# Recognition of a phosphate-binding protein by a nanobody

The target was the substrate-binding protein of a phosphate ABC transporter from *Aliikangiella marina*, possibly represented here by a single domain. Its binding site combined an N-terminal helix and the loop after it, a second helical surface and the C-terminal strand.

Target sequence: MLAATNVFAESVVIVNPMNDSKLDKETIAKMFLGKTKYFSNGDKVVAISPKEKGATKQAFNEVVLDKSSSQLNAYWSKIIFTGKGRPPKEYDSDDEVKQQVASNGNVIGIIDAKSVDNTVKVVLRF

Starting nanobody: QVQLQESGGGLVQAGGSLRVSCAASGRTFSSLAFAWFRQAPGKEREFLAAMRSPRLIEYGDSVRGRFTISRDYAKNSVDLQLDGLRPEDTAVYYCAARLRITIGSRTEDFDYWGQGTQVTVSS

Here is the predicted structure of the unmutated complex.
């Protein structure tokens, strides 16, 4: 039975367990928008996400980025057109996102909270 | 630090409609996720609807299609439109809130609750 206190399908932002960066919503949002390029330890940020328009990606865009699909499409179209970057690489599943984060100290990803295990460290819940 | 106040309850005939509202103060409204619950005498508290953001909305199975959660920007409230009311919808209706985002790994519970507003549906 779902408890009354768990009314949302929650999602998380994950980093490698060895990544000791202190991260807040604003910094994470900037990393996923390509506006902040380095962790505090100097490692270059590689942001990744699940491949499709699932609940996790929709929630991230709305809650963390505070952007609609059309706003985000416009943002990335401008960045791509000017040669200033690319959106986060997409992976087919939460397992693949976890594998990349677990294997690489400079990768930051988003997954469903139910997919979390000890191979990754949660830095934000949304 | 978050104060919630429900309003809009009352007596209505079966088949009728009411709109209940939840005003919040103490935190920026956009930092909160909201939910509506109800509790009838002798029954467990029942989840009705939740709004994590204006586009991220969930409904309980028993009220899907009849109740609509929405944001009123003029009143700065989260409203629940109650349509097609039946005597079994008679209950105290509660607004609850939690933070949308937390640092770290654990789920935030709905820690902020209003006093409730009574809805009574006559046959």
């Amino acid at each position: 039975m779902l408890a009354a206190t768990n009314v949302f399908a929650e999602s998380v932002v994950i980093v490698n367990p060895m990544n000791d960066s202190k991260l807040d919503k604003e910094t994470i949002a900037k990393m996923f928008l390509g506006k902040t390029k380095y962790f505090s330890n100097g490692d270059k940020v590689v942001a990744i996400s699940p491949k499709e328009k699932g609940a996790t990606k929709q929630a991230f865009n709305e809650v963390v980025l505070d952007k609609s699909s059309s706003q985000l499409n416009a943002y990335w179209s401008k960045i791509i057109f000017t040669g200033k970057g690319r959106p986060p690489k997409e992976y087919d599943s939460d397992d693949e996102v976890k594998q990349q984060v677990a294997s690489n100290g400079n990768v930051i990803g988003i997954i469903d909270a139910k997919s979390v295990d000890n191979t990754v460290k949660v830095v934000l819940r949304f | 630090q978050v104060q919630l106040q429900e309003s809009g309850g009352g007596l209505v005939q079966a088949g009728g409609s009411l709109r209940v509202s939840c005003a919040a103060s103490g935190r920026t409204f956009s930092s909160l996720a909201f939910a509506w619950f109800r509790q009838a005498p002798g029954k467990e508290r029942e989840f009705l609807a939740a709004m994590r953001s204006p586009r991220l909305i969930e409904y309980g199975d028993s009220v899907r299609g009849r109740f609509t959660i929405s944001r009123d920007y003029a009143k700065n409230s989260v409203d629940l439109q109650l349509d097609g009311l039946r005597p079994e919808d008679t209950a105290v209706y509660y607004c609850a809130a939690r933070l949308r985002i937390t640092i770290g790994s654990r789920t935030e519970d709905f820690d902020y609750w209003g006093q409730g507003t009574q809805v009574t549906v006559s046959s």

Residues are numbered sequentially along each chain, not by an antibody scheme. All structures and changes in binding were computed, not measured.

Initially, the nanobody gathered side chains around target Phe8, laid CDR2 against target Gln58, Ala59 and Glu62, and paired the CDR3 backbone with target Val123 and Arg125. Each variant carried nanobody mutations and was compared with the baseline, the best design up to that point.

## Asp111→Leu

Asp111→Leu, in CDR3, was predicted to boost binding, and became part of the baseline. The aspartate had made no lasting contact, whereas leucine packed against target Phe8. An aromatic ring probably suited a hydrocarbon neighbour better than a carboxylate. The surroundings shifted too: nanobody Ala35 reached the ring as Arg52 and Phe110 left it, and nanobody Arg52 and Ser53 gained hydrogen bonds to target Ser11 and Glu62, respectively.

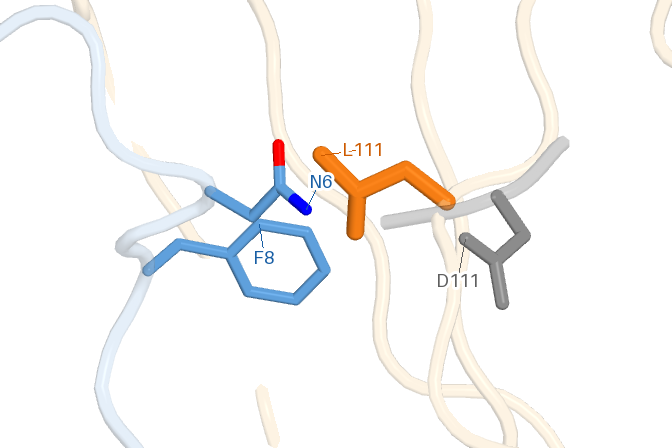
Asp111→Leu near target Asn6 and Phe8, with the old binder laid onto the new pose, the old side chain gray, the new one orange and target residues blue. In every panel, a dashed line is a polar contact in that particular model; the text goes by what most predictions agree on, which may be fewer bonds.

## Thr102→Ile and Ser105→Asn

With Thr102→Ile and Ser105→Asn in CDR3, the nanobody was far less likely to bind, by the model, and the pair was dropped. Thr102 had formed a backbone hydrogen bond with target Arg125, which Ser105 only grazed. The variant had no reliable placement on the target, and the old contacts did not explain why.

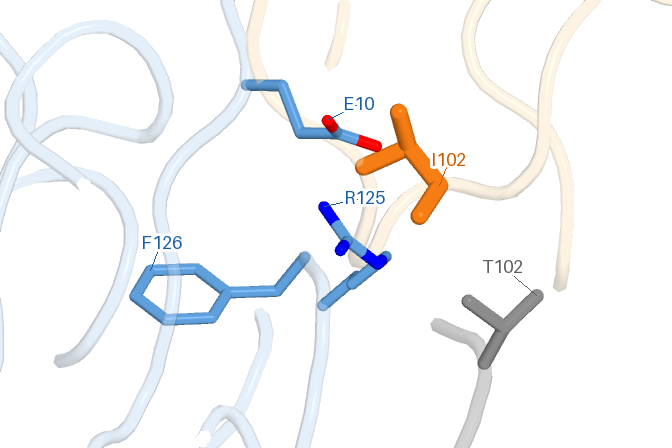
Thr102→Ile, overlaid on the earlier pose, with target Glu10, Arg125 and Phe126.

## Ala50→Arg and Thr102→Ile

The variant combining Ala50→Arg in CDR2 with Thr102→Ile came out ahead in the prediction and became the baseline. Ala50 had packed against target Phe8; the longer arginine donated a hydrogen bond to the backbone of target Val7. Ile102 kept the backbone bond to target Arg125 and also packed against that residue, whose side chain has a hydrocarbon stem. Elsewhere, nanobody Trp113 reached target Val7. Either mutation could have supplied the gain, but isoleucine was evidently acceptable at 102.

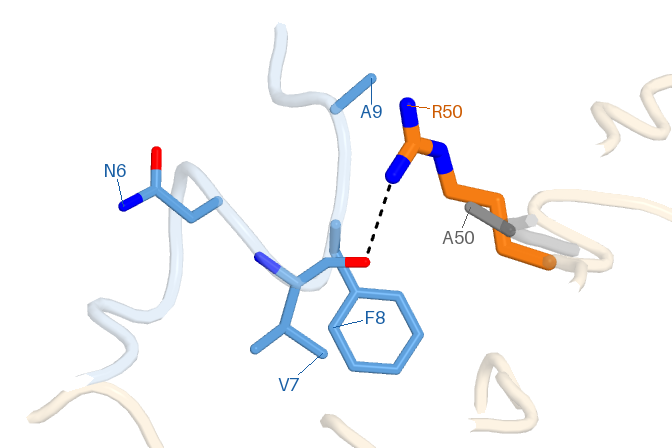
Ala50→Arg beside target Asn6, Val7, Phe8 and Ala9.

## Ile101→Lys

Ile101→Lys, in CDR3, was expected to reduce affinity sharply and was rejected. Isoleucine had rested against target Lys25, Val63 and Leu124, while the lysine variant found no dependable pose. Placing a charge on this largely nonpolar patch probably cost hydration that nothing repaid.

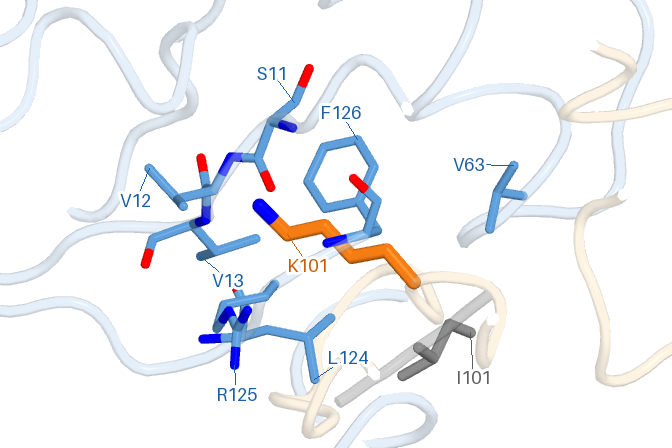
Ile101→Lys, superposed on the earlier pose, with target residues including Val63, Leu124 and Phe126.

## Arg98→Lys, Ile103→Val and Ser105→Asn

Together, the CDR3 mutations Arg98→Lys, Ile103→Val and Ser105→Asn were predicted to be very harmful, so the baseline stood. Arg98 had packed on target Phe8 and formed a salt bridge with Glu10, although it lay near the like charge of target Arg125. Ile103 had only brushed target Val123 and Leu124, and Ser105 had no stable partner. All three changes were chemically mild, yet no convincing complex emerged, and none could be singled out.

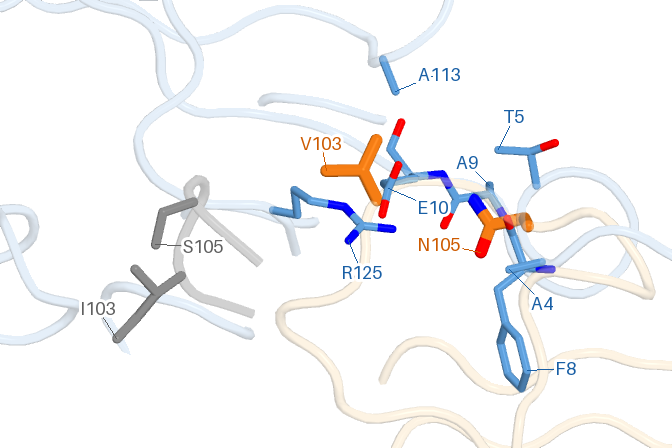
Ile103→Val and Ser105→Asn, overlaid on the earlier pose, with target residues including Phe8, Glu10 and Arg125.

## Ile101→Glu

Ile101→Glu fell far behind in the prediction and was discarded. The contacts of isoleucine with target Lys25, Val63 and Leu124 gave way to an uncertain pose. Glutamate might in principle have paired with that lysine, but both signs of charge had now fared badly here, suggesting that nonpolar packing mattered more.

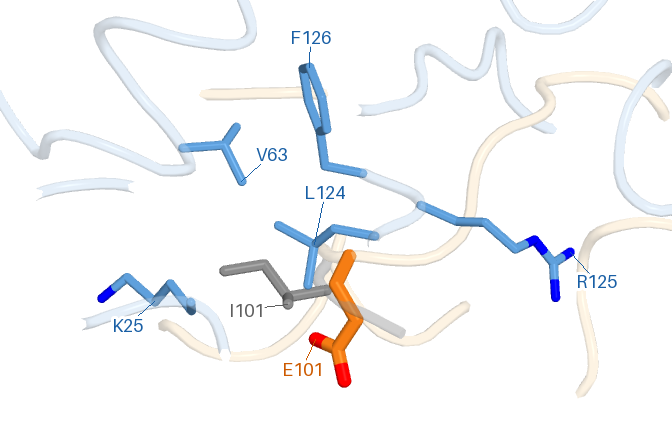
Ile101→Glu, superposed on the earlier pose, near target Lys25, Val63 and Leu124.

## Arg52→Leu, Arg98→Phe and Ile102→Leu

The set Arg52→Leu, Arg98→Phe and Ile102→Leu was predicted to diminish binding greatly and was not kept. In CDR2, Arg52 had hydrogen-bonded to target Ser11 and the Phe126 backbone, while Arg98 had paired with target Glu10. Hydrocarbon side chains could do neither, which may explain why no trustworthy pose was found. Altered branching at 102, against target Arg125, could also have contributed.

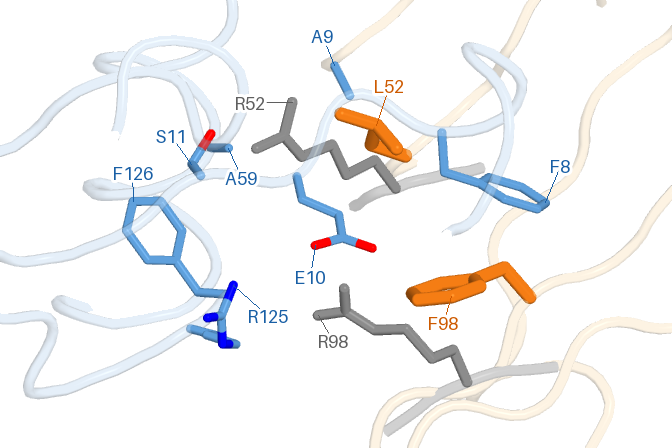
Arg52→Leu and Arg98→Phe with target residues including Phe8, Glu10, Ser11 and Phe126.

## Leu56→Phe and Ala97→Met

Leu56→Phe in CDR2, with Ala97→Met in CDR3, was predicted to be harmless but no real improvement, leaving the baseline unchanged. Phenylalanine kept the leucine's contacts with target Gln58 and Ala59 and extended to Glu62. Methionine, like alanine, scarcely reached target Phe8. Meanwhile, nanobody Arg52 traded its bonds to target Ser11 and Phe126 for one to the Phe8 backbone. The added bulk was apparently accommodated without net benefit.

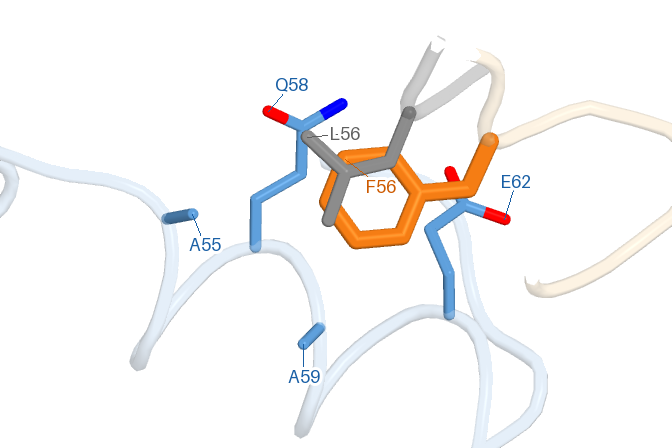
Leu56→Phe beside target Ala55, Gln58, Ala59 and Glu62.

## Arg98→Lys and Ile103→Val

Arg98→Lys with Ile103→Val left the nanobody much less likely to bind, by the model, and was set aside. No credible pose showed whether lysine could inherit the salt bridge to target Glu10, or valine the glancing contacts with target Val123 and Leu124. The predicted loss seen with the earlier triple mutation therefore did not require Asn105.

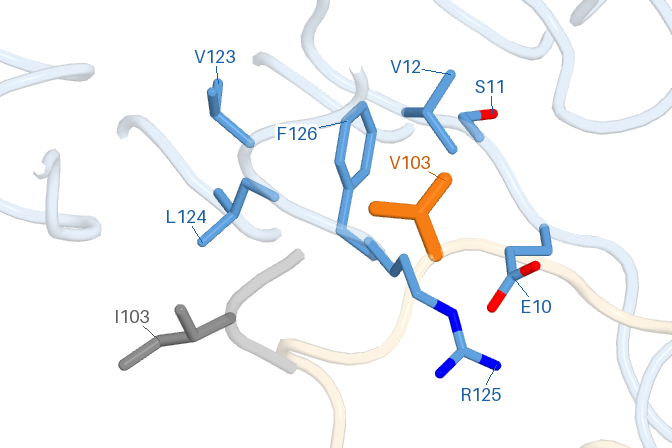
Ile103→Val, overlaid on the earlier pose, with target residues including Val123, Leu124 and Arg125.

## Arg98→Lys and Ser105→Asn

Pairing Arg98→Lys with Ser105→Asn was expected to reduce affinity severely, and the baseline remained. Arg98 had engaged target Phe8 and Glu10, Ser105 had held no steady contact, and the variant could not be placed with confidence. Lys98 was common to three such losses, but it had never been tested alone, and the contacts gave no clear cause.

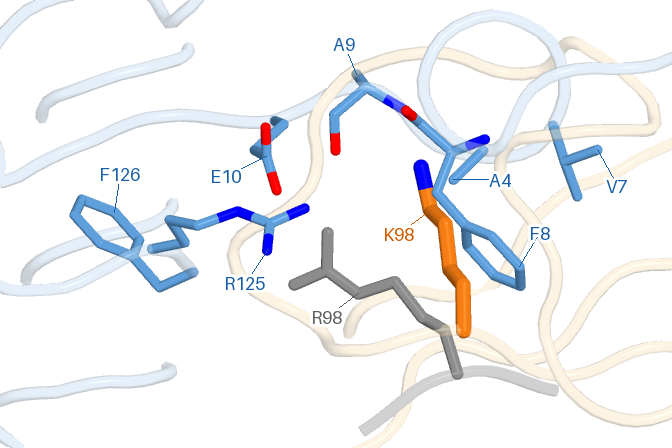
Arg98→Lys, superposed on the earlier pose, with target residues including Phe8, Glu10 and Arg125.

## Ser53→Arg, Leu56→Trp and Ile101→Glu

The combination of Ser53→Arg, Leu56→Trp and Ile101→Glu came out far behind in the prediction and was rejected. Ser53 had hydrogen-bonded to target Glu62 and Leu56 had lain on target Gln58 and Ala59, but their larger replacements had no well-defined pose. Glu101 alone had produced a similar result, so little could be learned about the two CDR2 mutations.

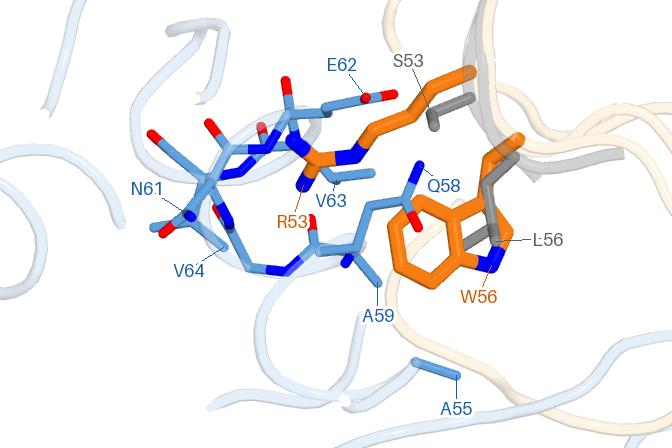
Leu56→Trp and Ser53→Arg, overlaid on the earlier pose, with target residues including Gln58, Ala59 and Glu62.

## Ala33→Ile, Arg50→Ser and Arg106→Lys

A large drop in binding was predicted for Ala33→Ile, Arg50→Ser and Arg106→Lys, which were not retained. Ala33, in CDR1, had packed against target Phe8, where isoleucine may have been too bulky. Serine was probably too short to reach the target Val7 backbone as Arg50 had. Arg106 had bonded to target Arg125 through its backbone. Without a reliable pose, these effects could not be separated.

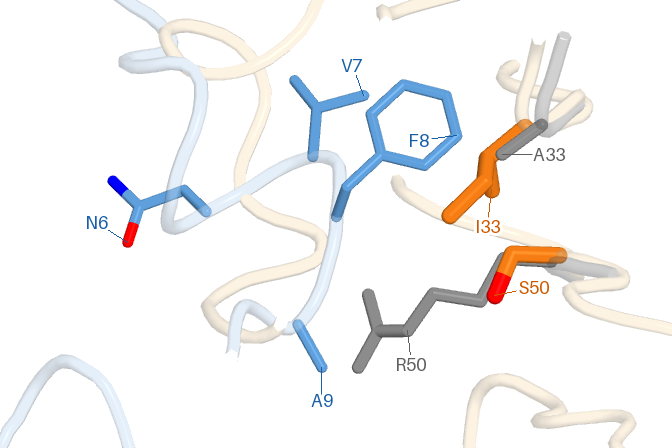
Arg50→Ser and Ala33→Ile, superposed on the earlier pose, near target Asn6, Val7, Phe8 and Ala9.

## Arg52→Tyr, Arg100→Ile and Ile101→Leu

Arg52→Tyr, Arg100→Ile and Ile101→Leu were jointly predicted to be strongly harmful and were dropped. Tyrosine packed on target Phe8 and bonded to the Phe8 and Ala9 backbone, replacing the arginine's bonds to Ser11 and Phe126. Ile100 packed on target Val63, which Arg100 had only grazed, and Leu101 kept the isoleucine's partners. However, nanobody Asp109 lost its salt bridge to target Arg125. The altered polar network may have outweighed the new packing, though the contacts hardly explained so large a change.

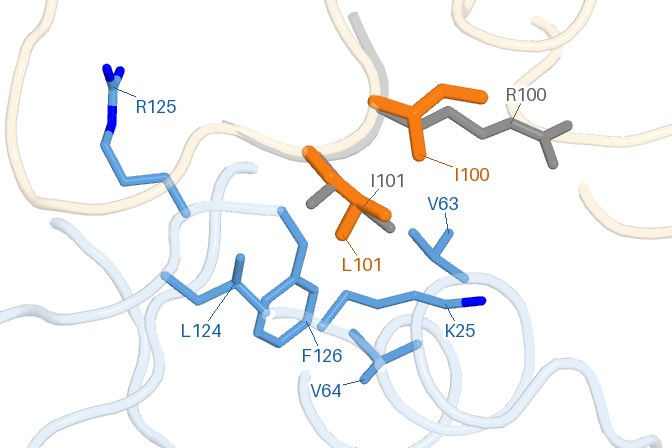
Ile101→Leu and Arg100→Ile with target residues including Lys25, Val63 and Leu124.

## Arg98→Lys, Ser105→Asn and Arg106→Pro

Arg98→Lys, Ser105→Asn and Arg106→Pro were together expected to enhance affinity, and this variant became the baseline. Lys98 preserved the packing on target Phe8 and the salt bridge to Glu10, without the arginine's close approach to target Arg125. Asn105 packed on target Val122, where serine had been free. Pro106 gave up the backbone bond to target Arg125 and touched it only lightly. Nanobody Arg55 also gained a salt bridge to target Asp66.

The same mutations at 98 and 105 had fared badly without proline, so Pro106 made the difference in this background. Its ring restricts the backbone and may have settled CDR3 into a suitable shape; removing a positive charge near target Arg125 might also have helped.

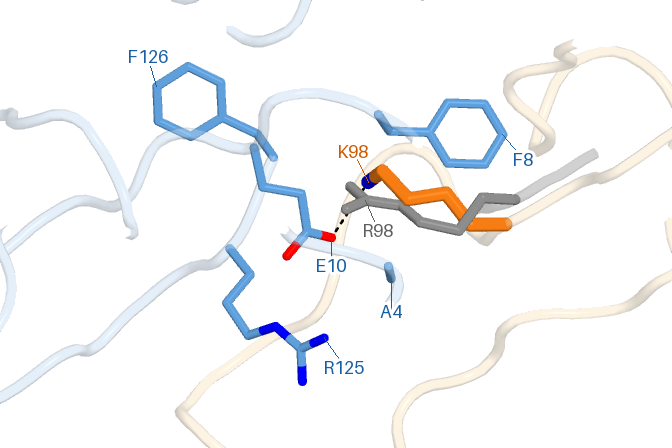
Arg98→Lys with target Ala4, Phe8, Glu10, Arg125 and Phe126.

## Gly104→Lys

Gly104→Lys was predicted to diminish binding markedly and was discarded. Glycine had made a backbone hydrogen bond with target Val123, and the lysine variant lacked a convincing pose. Close approach to this strand probably depended on glycine's small size or its unusual backbone freedom.

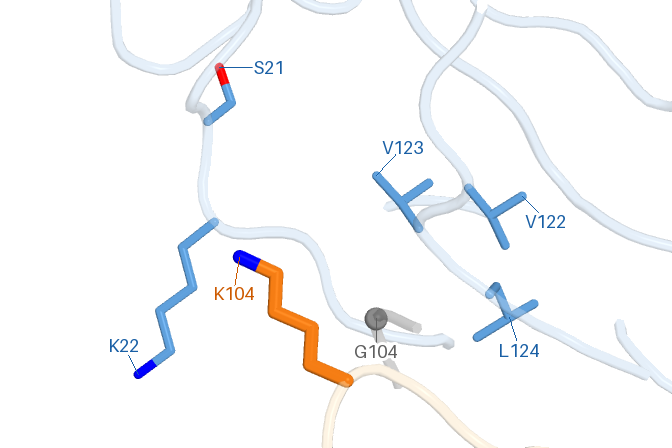
Gly104→Lys near target Ser21, Lys22, Val122, Val123 and Leu124.

## Asp109→Glu

Asp109→Glu, in CDR3, ended far behind in the prediction and was rejected. Aspartate had packed on target Ala3 and Ala4, hydrogen-bonded to the Ala4 backbone and paired with Arg125. Glutamate kept the salt bridge and the Ala4 packing, but lost the hydrogen bond and Ala3 contact and approached the like-charged target Glu10. Nanobody Ile102 and Glu108 also each lost a contact with target Arg125. One extra methylene apparently misplaced an otherwise suitable charge.

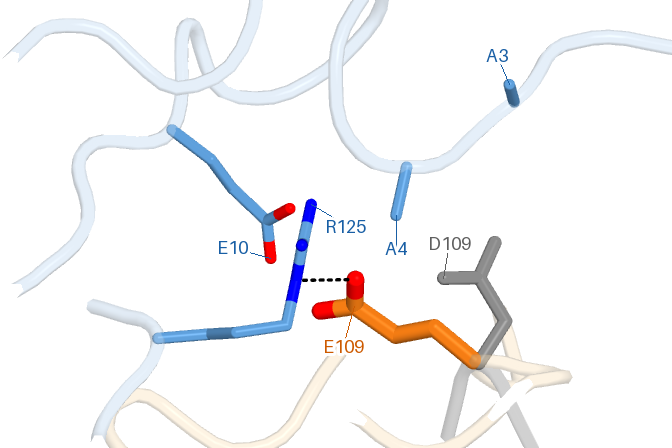
Asp109→Glu beside target Ala3, Ala4, Glu10 and Arg125.

## Ala35→Trp and Arg55→Lys

With Ala35→Trp in CDR1 and Arg55→Lys in CDR2, binding was far less likely, by the model, and the baseline was kept. Tryptophan still packed on target Phe8, but nanobody Ala33 lost that contact and Phe37 lost target Val7, suggesting crowding. Lysine lay against target Glu62 without the arginine's salt bridges to Glu62 and Asp66, which a broad guanidinium group could more easily span. Either change could have been responsible.

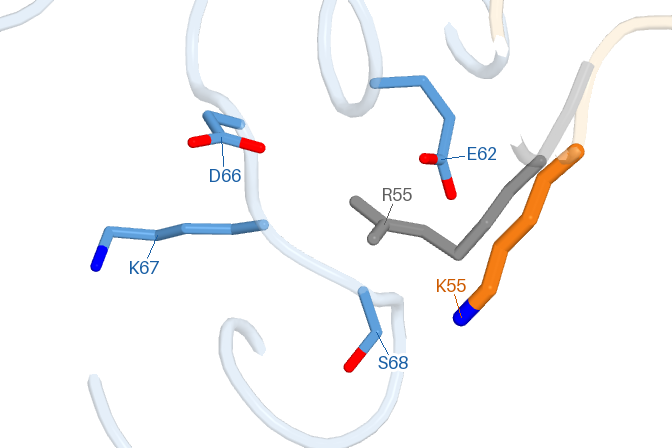
Arg55→Lys with target Glu62, Asp66, Lys67 and Ser68.

## What the target favored

The best design carried Ala50→Arg, Arg98→Lys, Thr102→Ile, Ser105→Asn, Arg106→Pro and Asp111→Leu. It came out far ahead of the starting nanobody in the prediction, with a confidently modelled interface.

Final nanobody: QVQLQESGGGLVQAGGSLRVSCAASGRTFSSLAFAWFRQAPGKEREFLARMRSPRLIEYGDSVRGRFTISRDYAKNSVDLQLDGLRPEDTAVYYCAAKLRIIIGNPTEDFLYWGQGTQVTVSS

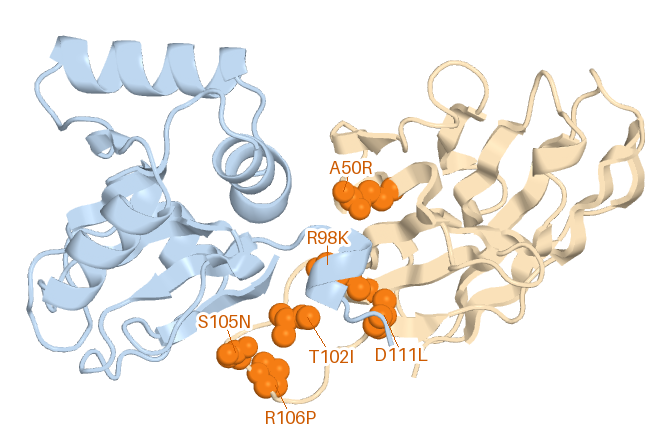
The final complex, with the target pale blue, the nanobody pale orange and side chains that differ from the start as orange spheres.

The predictions favored a nonpolar enclosure for target Val7 and Phe8, with small alanines at nanobody positions 33 and 35, leucine at 111, and framework Phe37 and Trp113. Around it, nanobody Arg50 and Arg52 bonded to the target backbone. Charges were best matched in both sign and reach: nanobody Arg55 to target Glu62 and Asp66, Lys98 to target Glu10, and the short Asp109 to target Arg125.

Along the target's C-terminal strand, the predictions favored nonpolar side chains at nanobody positions 101 and 102, backbone pairing through 102 and Gly104, and Pro106 whenever Lys98 and Asn105 were present. They argued against charge at 101, lysine at 104 and a longer acid at 109. Less certainly, since those mutations came in groups, they also discouraged bulk at 33 or 35 and replacing the arginines at 50, 52 and 55.